Q: What is the target?

A: It is dephospho-CoA kinase from Rhodobacterales, possibly just one domain of it. The binder is a 116-residue nanobody.

Q: Here is the target sequence: MKQRPYILGLTGSIGMGKSTTAERFADRGIPVWDADATVHQLYSGDTPAVRQIAEMLPEAVENKTVNRDTLKAAIAKDQSILKKLEQIVQPLIAQSRADFVAEARDNDVDIVIIDHPLLLESSSERYCDGVLVVTIDAAEQRRRVLERGTMDEKTLEIILAKQMPDAEKRKRADFIVETTTPEAAERQVDAVIAKIKDSCNA

And the starting nanobody: QVQLVESGGGLVRTGGSLRLSCAASGSLLSRGIVKWYRQAPGLQREWIATIEKDGSTLYASSVEGRFTGSRENEETVYLYLNNLEPEDTAVYYCEVILPSLQISYWGQGTQVTVSS

The predicted pose of the binder on its target:
Amino acid sequence: MKQRPYILGLTGSIGMGKSTTAERFADRGIPVWDADATVHQLYSGDTPAVRQIAEMLPEAVENKTVNRDTLKAAIAKDQSILKKLEQIVQPLIAQSRADFVAEARDNDVDIVIIDHPLLLESSSERYCDGVLVVTIDAAEQRRRVLERGTMDEKTLEIILAKQMPDAEKRKRADFIVETTTPEAAERQVDAVIAKIKDSCNA
Amino acid sequence: QVQLVESGGGLVRTGGSLRLSCAASGSLLSRGIVKWYRQAPGLQREWIATIEKDGSTLYASSVEGRFTGSRENEETVYLYLNNLEPEDTAVYYCEVILPSLQISYWGQGTQVTVSS
């Protein structure tokens, strides 16, 4: 039986360069499982989740897409729905994650990434062998987010208040990637890969 | 109509203690991860504690050793605030997160005021 890959959890606050860092691992042949993308995919199109949710709560589904605000409202009105929704969605997420790890093992992949923006906040690090936090100083974080033009300063502060502070994330990290420049980030990604491979060989 | 309701705040002297409650009917709290935050006047809301579904806890460094979170039952989670200092004065909020569904709910907050 092939050896199970090392599962590295990847997280970081908004604007820290998490998505770019995930791409750097992917460019090196390290598969990435994206927690947010997985749920988004389950909620869109002809999926078991969309079909089953449409059956029990048709108002939450429009154009084969689940509306999260409608789910929130329905649960608030009748909490018996919550258990049913979890029974639909949780097994599908778990299967997606398990299939991802199994495929990596079958292809002799040494390392895989679980990309999860709320990794620590949702206690999902328990599925990981180590945690990588992507970071940059707060001034640069702010500059990057605001220069995108997709949100104002007030909205950014609301989002940041909902996240575990970067400093608290870093205390819980096994690895850190500071995204000061593309070249520095690439070197740090390579160093993380090397450290993991050395620990697996020891 | 169902919302998270924080309670237990109030005025307390330095060194005192309070027990905050986060309550919701049904199984919302027992099926979710519960987080506590506080917001002092003019400052950003800050995370201070997480109570996982299995009851294990995480704390911000600023409150570790003084604050303790626990689950009372399916409808109530507590945050015990001990050795309070004036710097702990804030509105305290709870949030329940249902990560697999990508939704969360917030309470409206409870005021804690610590006097010297």

Where do they meet?

A: On a mostly helical surface. Numbering runs sequentially along each chain, without an antibody scheme. The binder's CDR3 lies against target residues including R68, K72, L82 and Q90. CDR1 reaches target Q79 and E86, CDR2 meets S123, and the framework covers K162 and P165. All structures here are computed, so every effect on binding is a prediction rather than a measurement.

Q: The first design is K53R+S100Y. Binder K53 has no steady contact, while S100 hydrogen-bonds to target Q90. Would you keep it or drop it?

A: Keep it; predicted binding improves, making this the current lead. Y100 rests against target Q90 and I93, R53 stays unengaged, and binder D54 gains a salt bridge to target R126. The added contacts may help, but neither change can be credited alone.

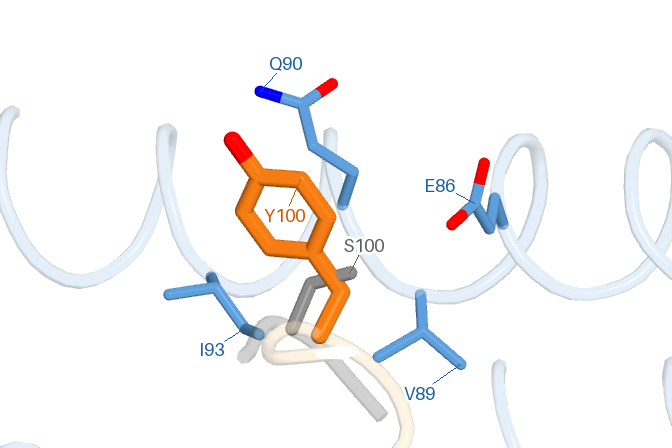
S100Y is shown near target E86, V89, Q90 and I93, with the old side chain gray, the new one orange and target residues blue. Throughout, dashed lines are the polar contacts of just the one model drawn; the discussion ignores those that don't recur across predictions.

Q: Binder I33 touches target S122, and D54 has that salt bridge. Does I33R+D54G improve on the current lead?

A: No, modelled binding declines. R33 hydrogen-bonds to the backbone of target E121 and S122, but G54 loses the bridge to R126. The new bonds may not repay the lost charge pair.

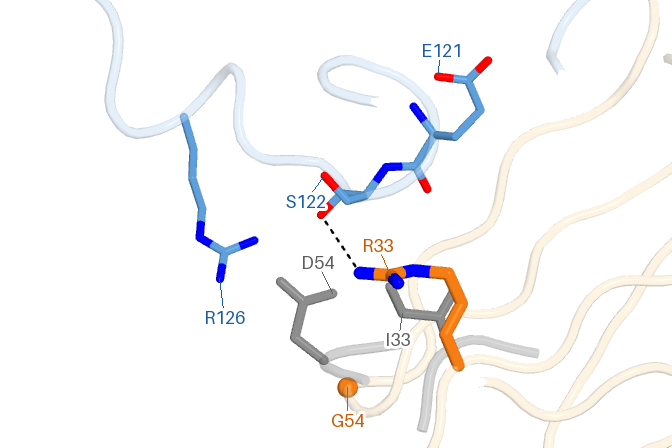
I33R+D54G is shown with target E121, S122 and R126.

Q: Binder S104 hydrogen-bonds through its backbone to target K72. What is the impact of S104V?

A: Predicted binding strength falls sharply, and no reliable bound arrangement emerges. Valine's branching close to the backbone might disturb the loop, but there are no contacts to confirm that.

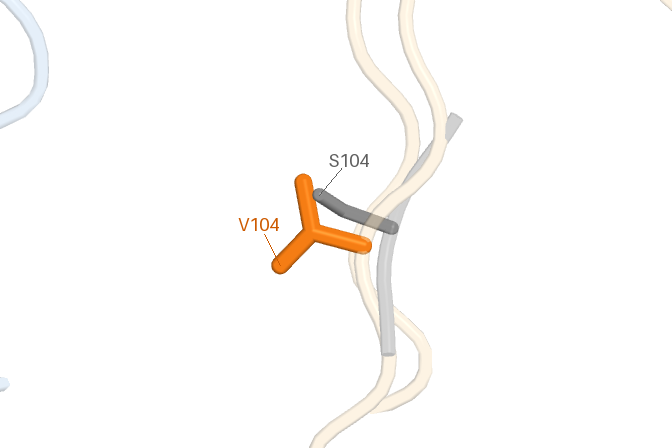
S104V is shown with no target residue near enough to draw.

Q: Binder L58 lies against target R172, and I103 against R68 and K72. Which way does L58E+I103Q shift affinity?

A: Steeply downward, by prediction. Q103 hydrogen-bonds to target K72, but E58 forms no steady contact, even with R172. The binder shifts, and its Y37 loses target K162. The old hydrophobic side chains probably suit the long carbon stems of these basic target residues.

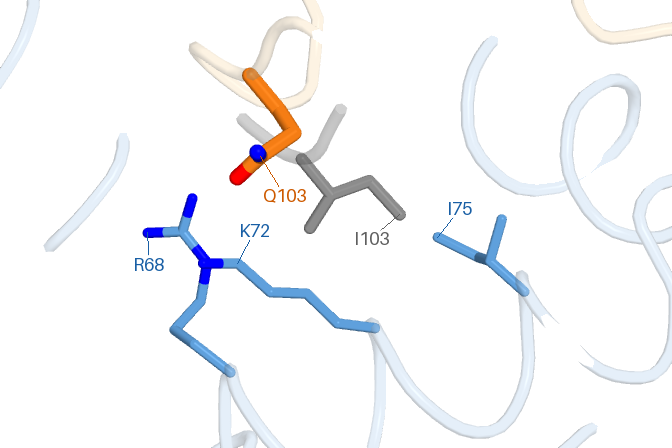
I103Q is shown with target R68, K72 and I75.

Q: Binder R31 forms a salt bridge with target E86 and touches L82 and the like-charged K83. Binder Y105 contacts target K72 and I75 and hydrogen-bonds to the K72 backbone. Does R31M+Y105Q improve or spoil binding?

A: It is expected to spoil it badly, leaving no trustworthy pose. Losing the charge, the ring or both could be responsible.

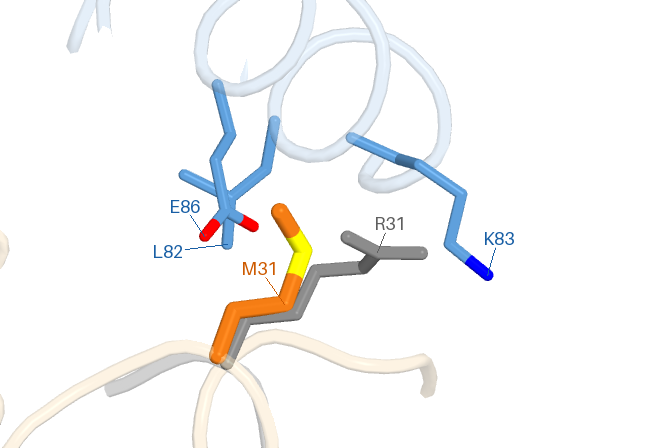
R31M is shown with target L82, K83 and E86.

Q: Suppose R31P alone replaces that arginine beside target E86. Is the binder poorer?

A: Yes, far poorer in the prediction, again without a dependable pose. Proline cannot form the salt bridge and may also distort CDR1.

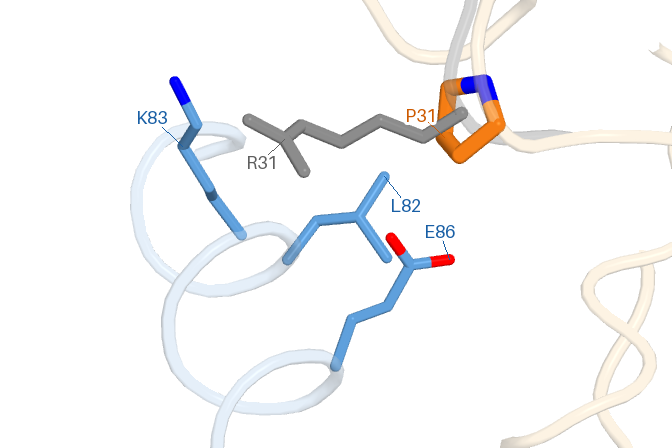
R31P is shown with target L82, K83 and E86.

Q: Binder Y100 leans on target Q90 and I93. Keep Y100K or drop it?

A: Drop it; computed binding suffers greatly, and the binder's placement becomes uncertain. A positive charge may be unwelcome beside the target's hydrophobic I93.

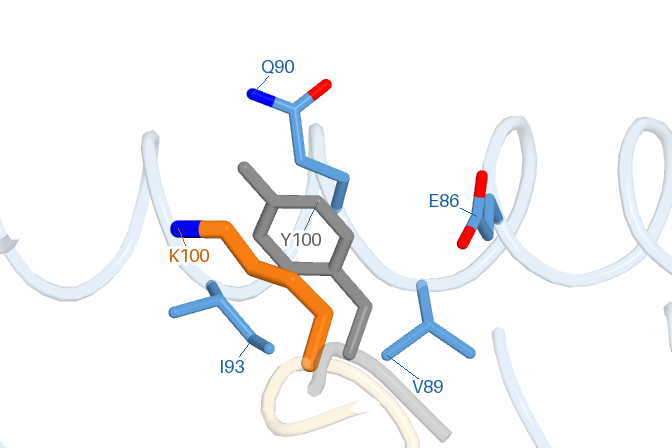
Y100K is shown with target E86, V89, Q90 and I93.

Q: Y105F removes the hydroxyl from the tyrosine that hydrogen-bonds to target K72 and touches I75. Does it beat the current lead?

A: No, predicted binding is on a par, so Y105 stays. F105 loses the hydrogen bond but still contacts target K72 and I75, suggesting that the ring matters more than the hydroxyl. Elsewhere, binder Y37 gains target A161, while binder D54 loses its salt bridge.

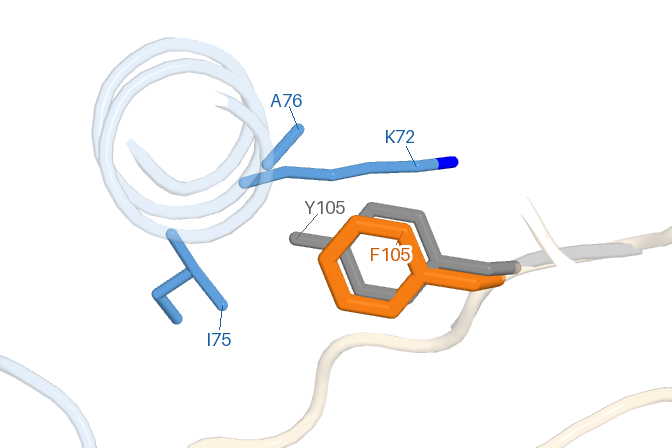
Y105F is shown with target K72, I75 and A76.

Q: Binder E52 touches and hydrogen-bonds to target S123. What does E52R do to binding strength?

A: Modelled strength increases, and this becomes the current lead. R52 keeps the S123 contacts, hydrogen-bonds to the backbone of target L120 and forms a salt bridge with E125. Binder Q44 and Y59 also gain hydrogen bonds, to target E157 and R172 respectively. A long, positive side chain probably suits this acidic neighborhood better than glutamate.

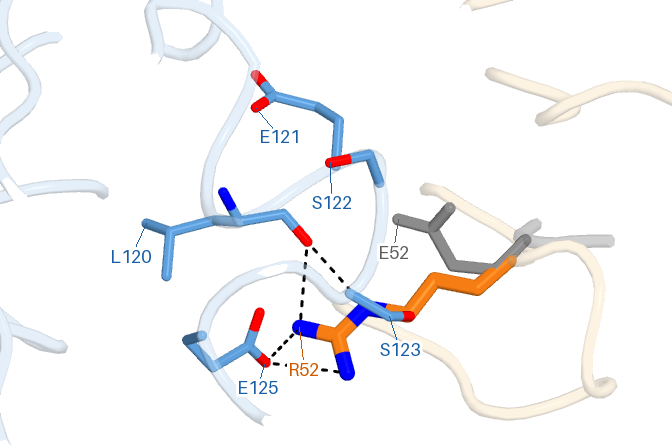
E52R is shown with target L120, E121, S122, S123 and E125.

Q: Binder D54 now only grazes target S123 and R126, while Y100 still meets Q90 and I93. Which way does D54E+Y100P move affinity?

A: Neither way; expected affinity is about the same, and the current lead stands. E54 hydrogen-bonds to target S123, while P100 merely brushes its surroundings, including Q90 and I93. The tyrosine ring may be dispensable, or gains elsewhere, such as binder V2 meeting target A76 and Q79, may compensate.

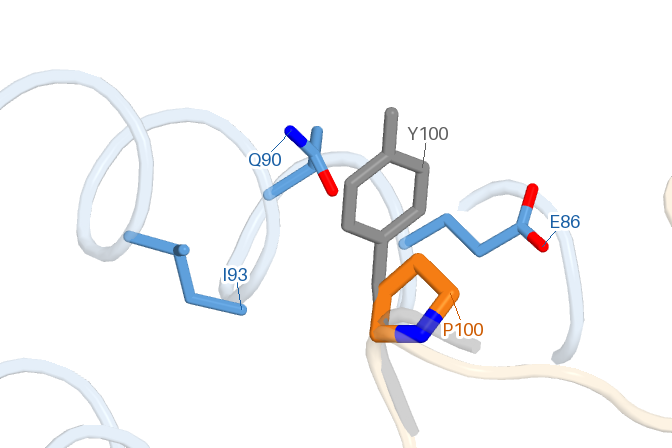
Y100P is shown with target E86, Q90 and I93.

Q: Binder L98 sits against target L82. Does L98G tend to help or spoil binding?

A: It is predicted to spoil it. G98 has no steady contact, and binder L101 and I103 lose their packing against target E86 and R68 respectively. Glycine likely removes hydrophobic support and loosens CDR3.

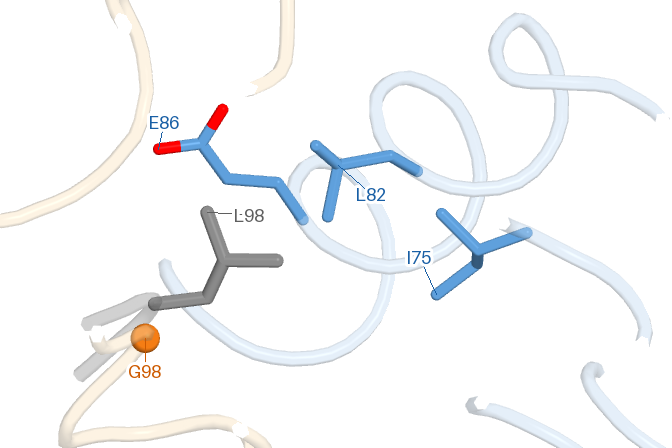
L98G is shown with target I75, L82 and E86.

Q: Binder R52 engages target L120, S123 and E125, whereas D54 only skims S123 and R126. Would R52I+D54L make a poorer binder?

A: Yes, a poorer one as modelled. I52 retains only packing against target S123, and L54 finds no steady partner. Losing arginine's salt bridge and hydrogen bonds is a plausible cause, though the two changes are not separated.

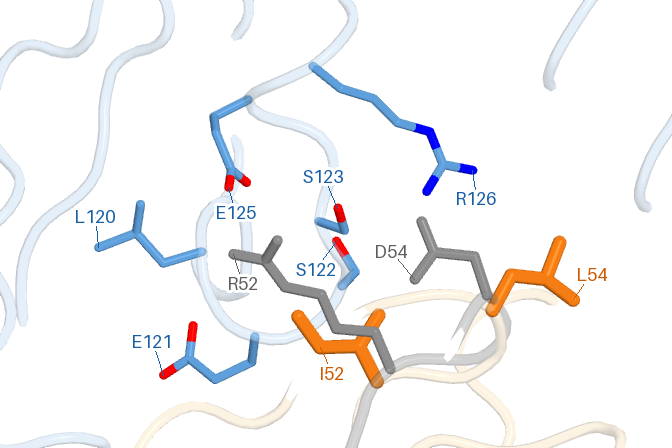
R52I+D54L is shown with target L120, S123, E125 and R126.

Q: Y105L replaces the binder's ring beside target K72 and I75. Keep or drop?

A: Drop it; predicted binding suffers. L105 touches target K72 but loses I75 and the hydrogen bond. Since phenylalanine manages without that bond, reduced packing is the likelier cause.

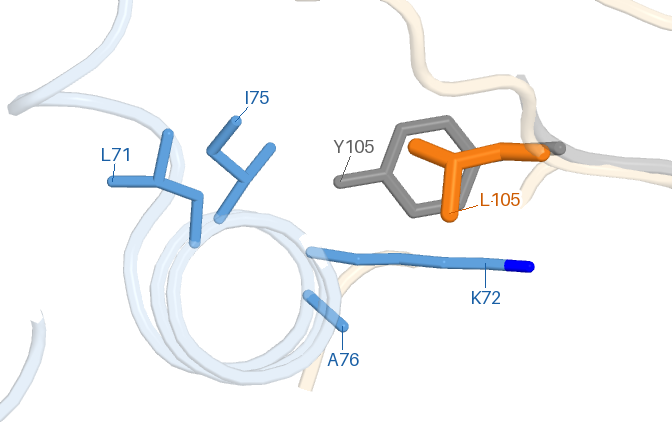
Y105L is shown with target L71, K72, I75 and A76.

Q: Binder S56 makes only glancing contact with target S123. Is S56N an improvement on the current lead?

A: No, computed binding is comparable, so S56 stays. N56 has no steady contact, and binder Y59 loses its bond to target R172. Position 56 seems peripheral.

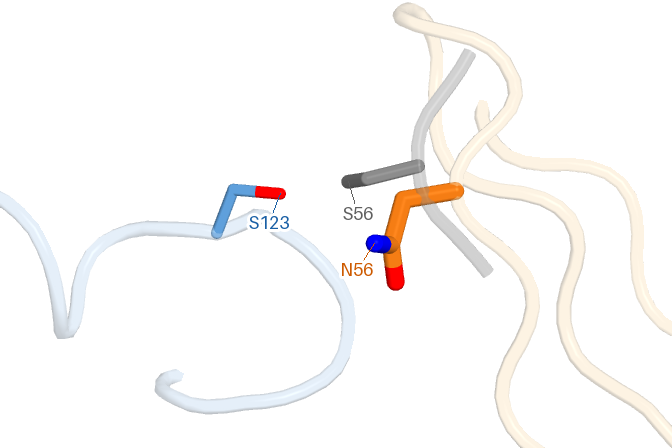
S56N is shown with target S123.

Q: Binder L98 contacts target L82, and Y100 contacts Q90 and I93. What is the impact of L98F+Y100S?

A: Predicted binding strength increases, making this the current lead. F98 lies against target L82, the restored S100 hydrogen-bonds to Q90, and binder P99 gains target L118. Binder R31 also no longer sits close to the like charge of target K83. A larger hydrophobe paired with a small polar residue may seat the loop better, but their separate effects are unknown.

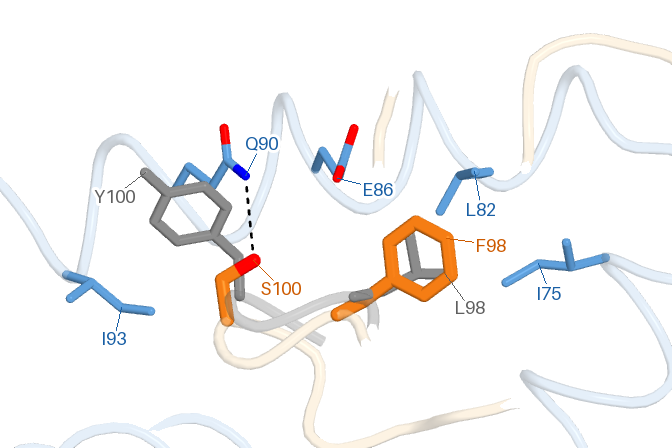
L98F+Y100S is shown with target I75, L82, E86, Q90 and I93.

Q: Binder L58 now touches target L120 and R172, and S104 has its backbone bond to K72. Where does L58F+S104I send affinity?

A: Downward; expected affinity drops a long way. F58 adds target M164 and I104 keeps the backbone bond, but binder S61 loses its hydrogen bonds to target E168 and K171. Given S104V, branching at 104 is a suspect, although the bulkier F58 could also contribute.

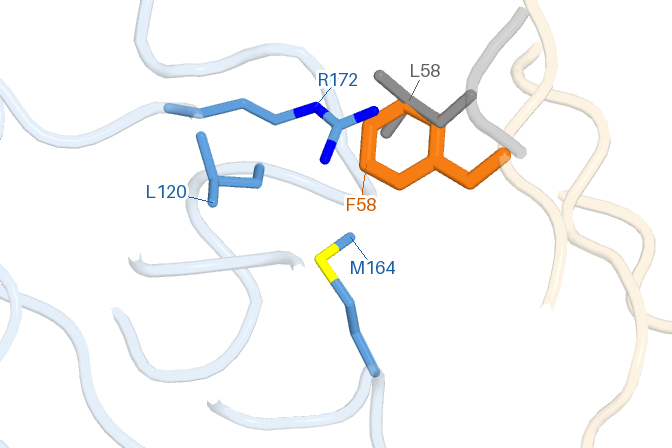
L58F is shown with target L120, M164 and R172.

Q: Which design is best overall?

A: The one carrying E52R+K53R+L98F, with position 100 back to serine. It is predicted to bind far better than the start, with a confidently modelled interface.

Its sequence is: QVQLVESGGGLVRTGGSLRLSCAASGSLLSRGIVKWYRQAPGLQREWIATIRRDGSTLYASSVEGRFTGSRENEETVYLYLNNLEPEDTAVYYCEVIFPSLQISYWGQGTQVTVSS

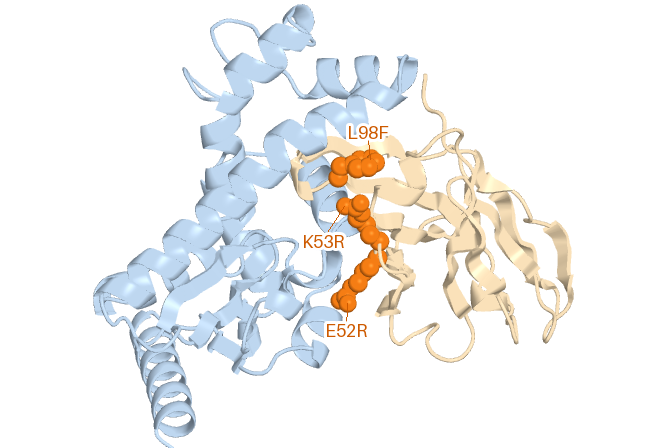
The final complex is shown with the target pale blue, the binder pale orange and side chains that differ from the start as orange spheres.

Q: What does this target want from a binder?

A: The predictions favor hydrophobic CDR3 side chains against the target's helices: binder F98 on L82, L101 on L85 and V89, I103 along R68 and K72, and an aromatic ring at 105 on K72 and I75. Serine suits binder positions 100 and 104.

Around that core, they favor complementary charges: binder R31 with target E86, R52 with E125 and, less certainly, D54 with R126. Binder L58, Y37 and W47 extend the interface to target R172, K162 and P165 respectively, while R53 has no demonstrated role.

They disfavor proline at binder position 31, glycine at 98, lysine at 100, valine at 104 and leucine at 105. Paired changes also caution against polar replacements at 58 and 103, hydrophobic ones at 52 and 54, and isoleucine at 104.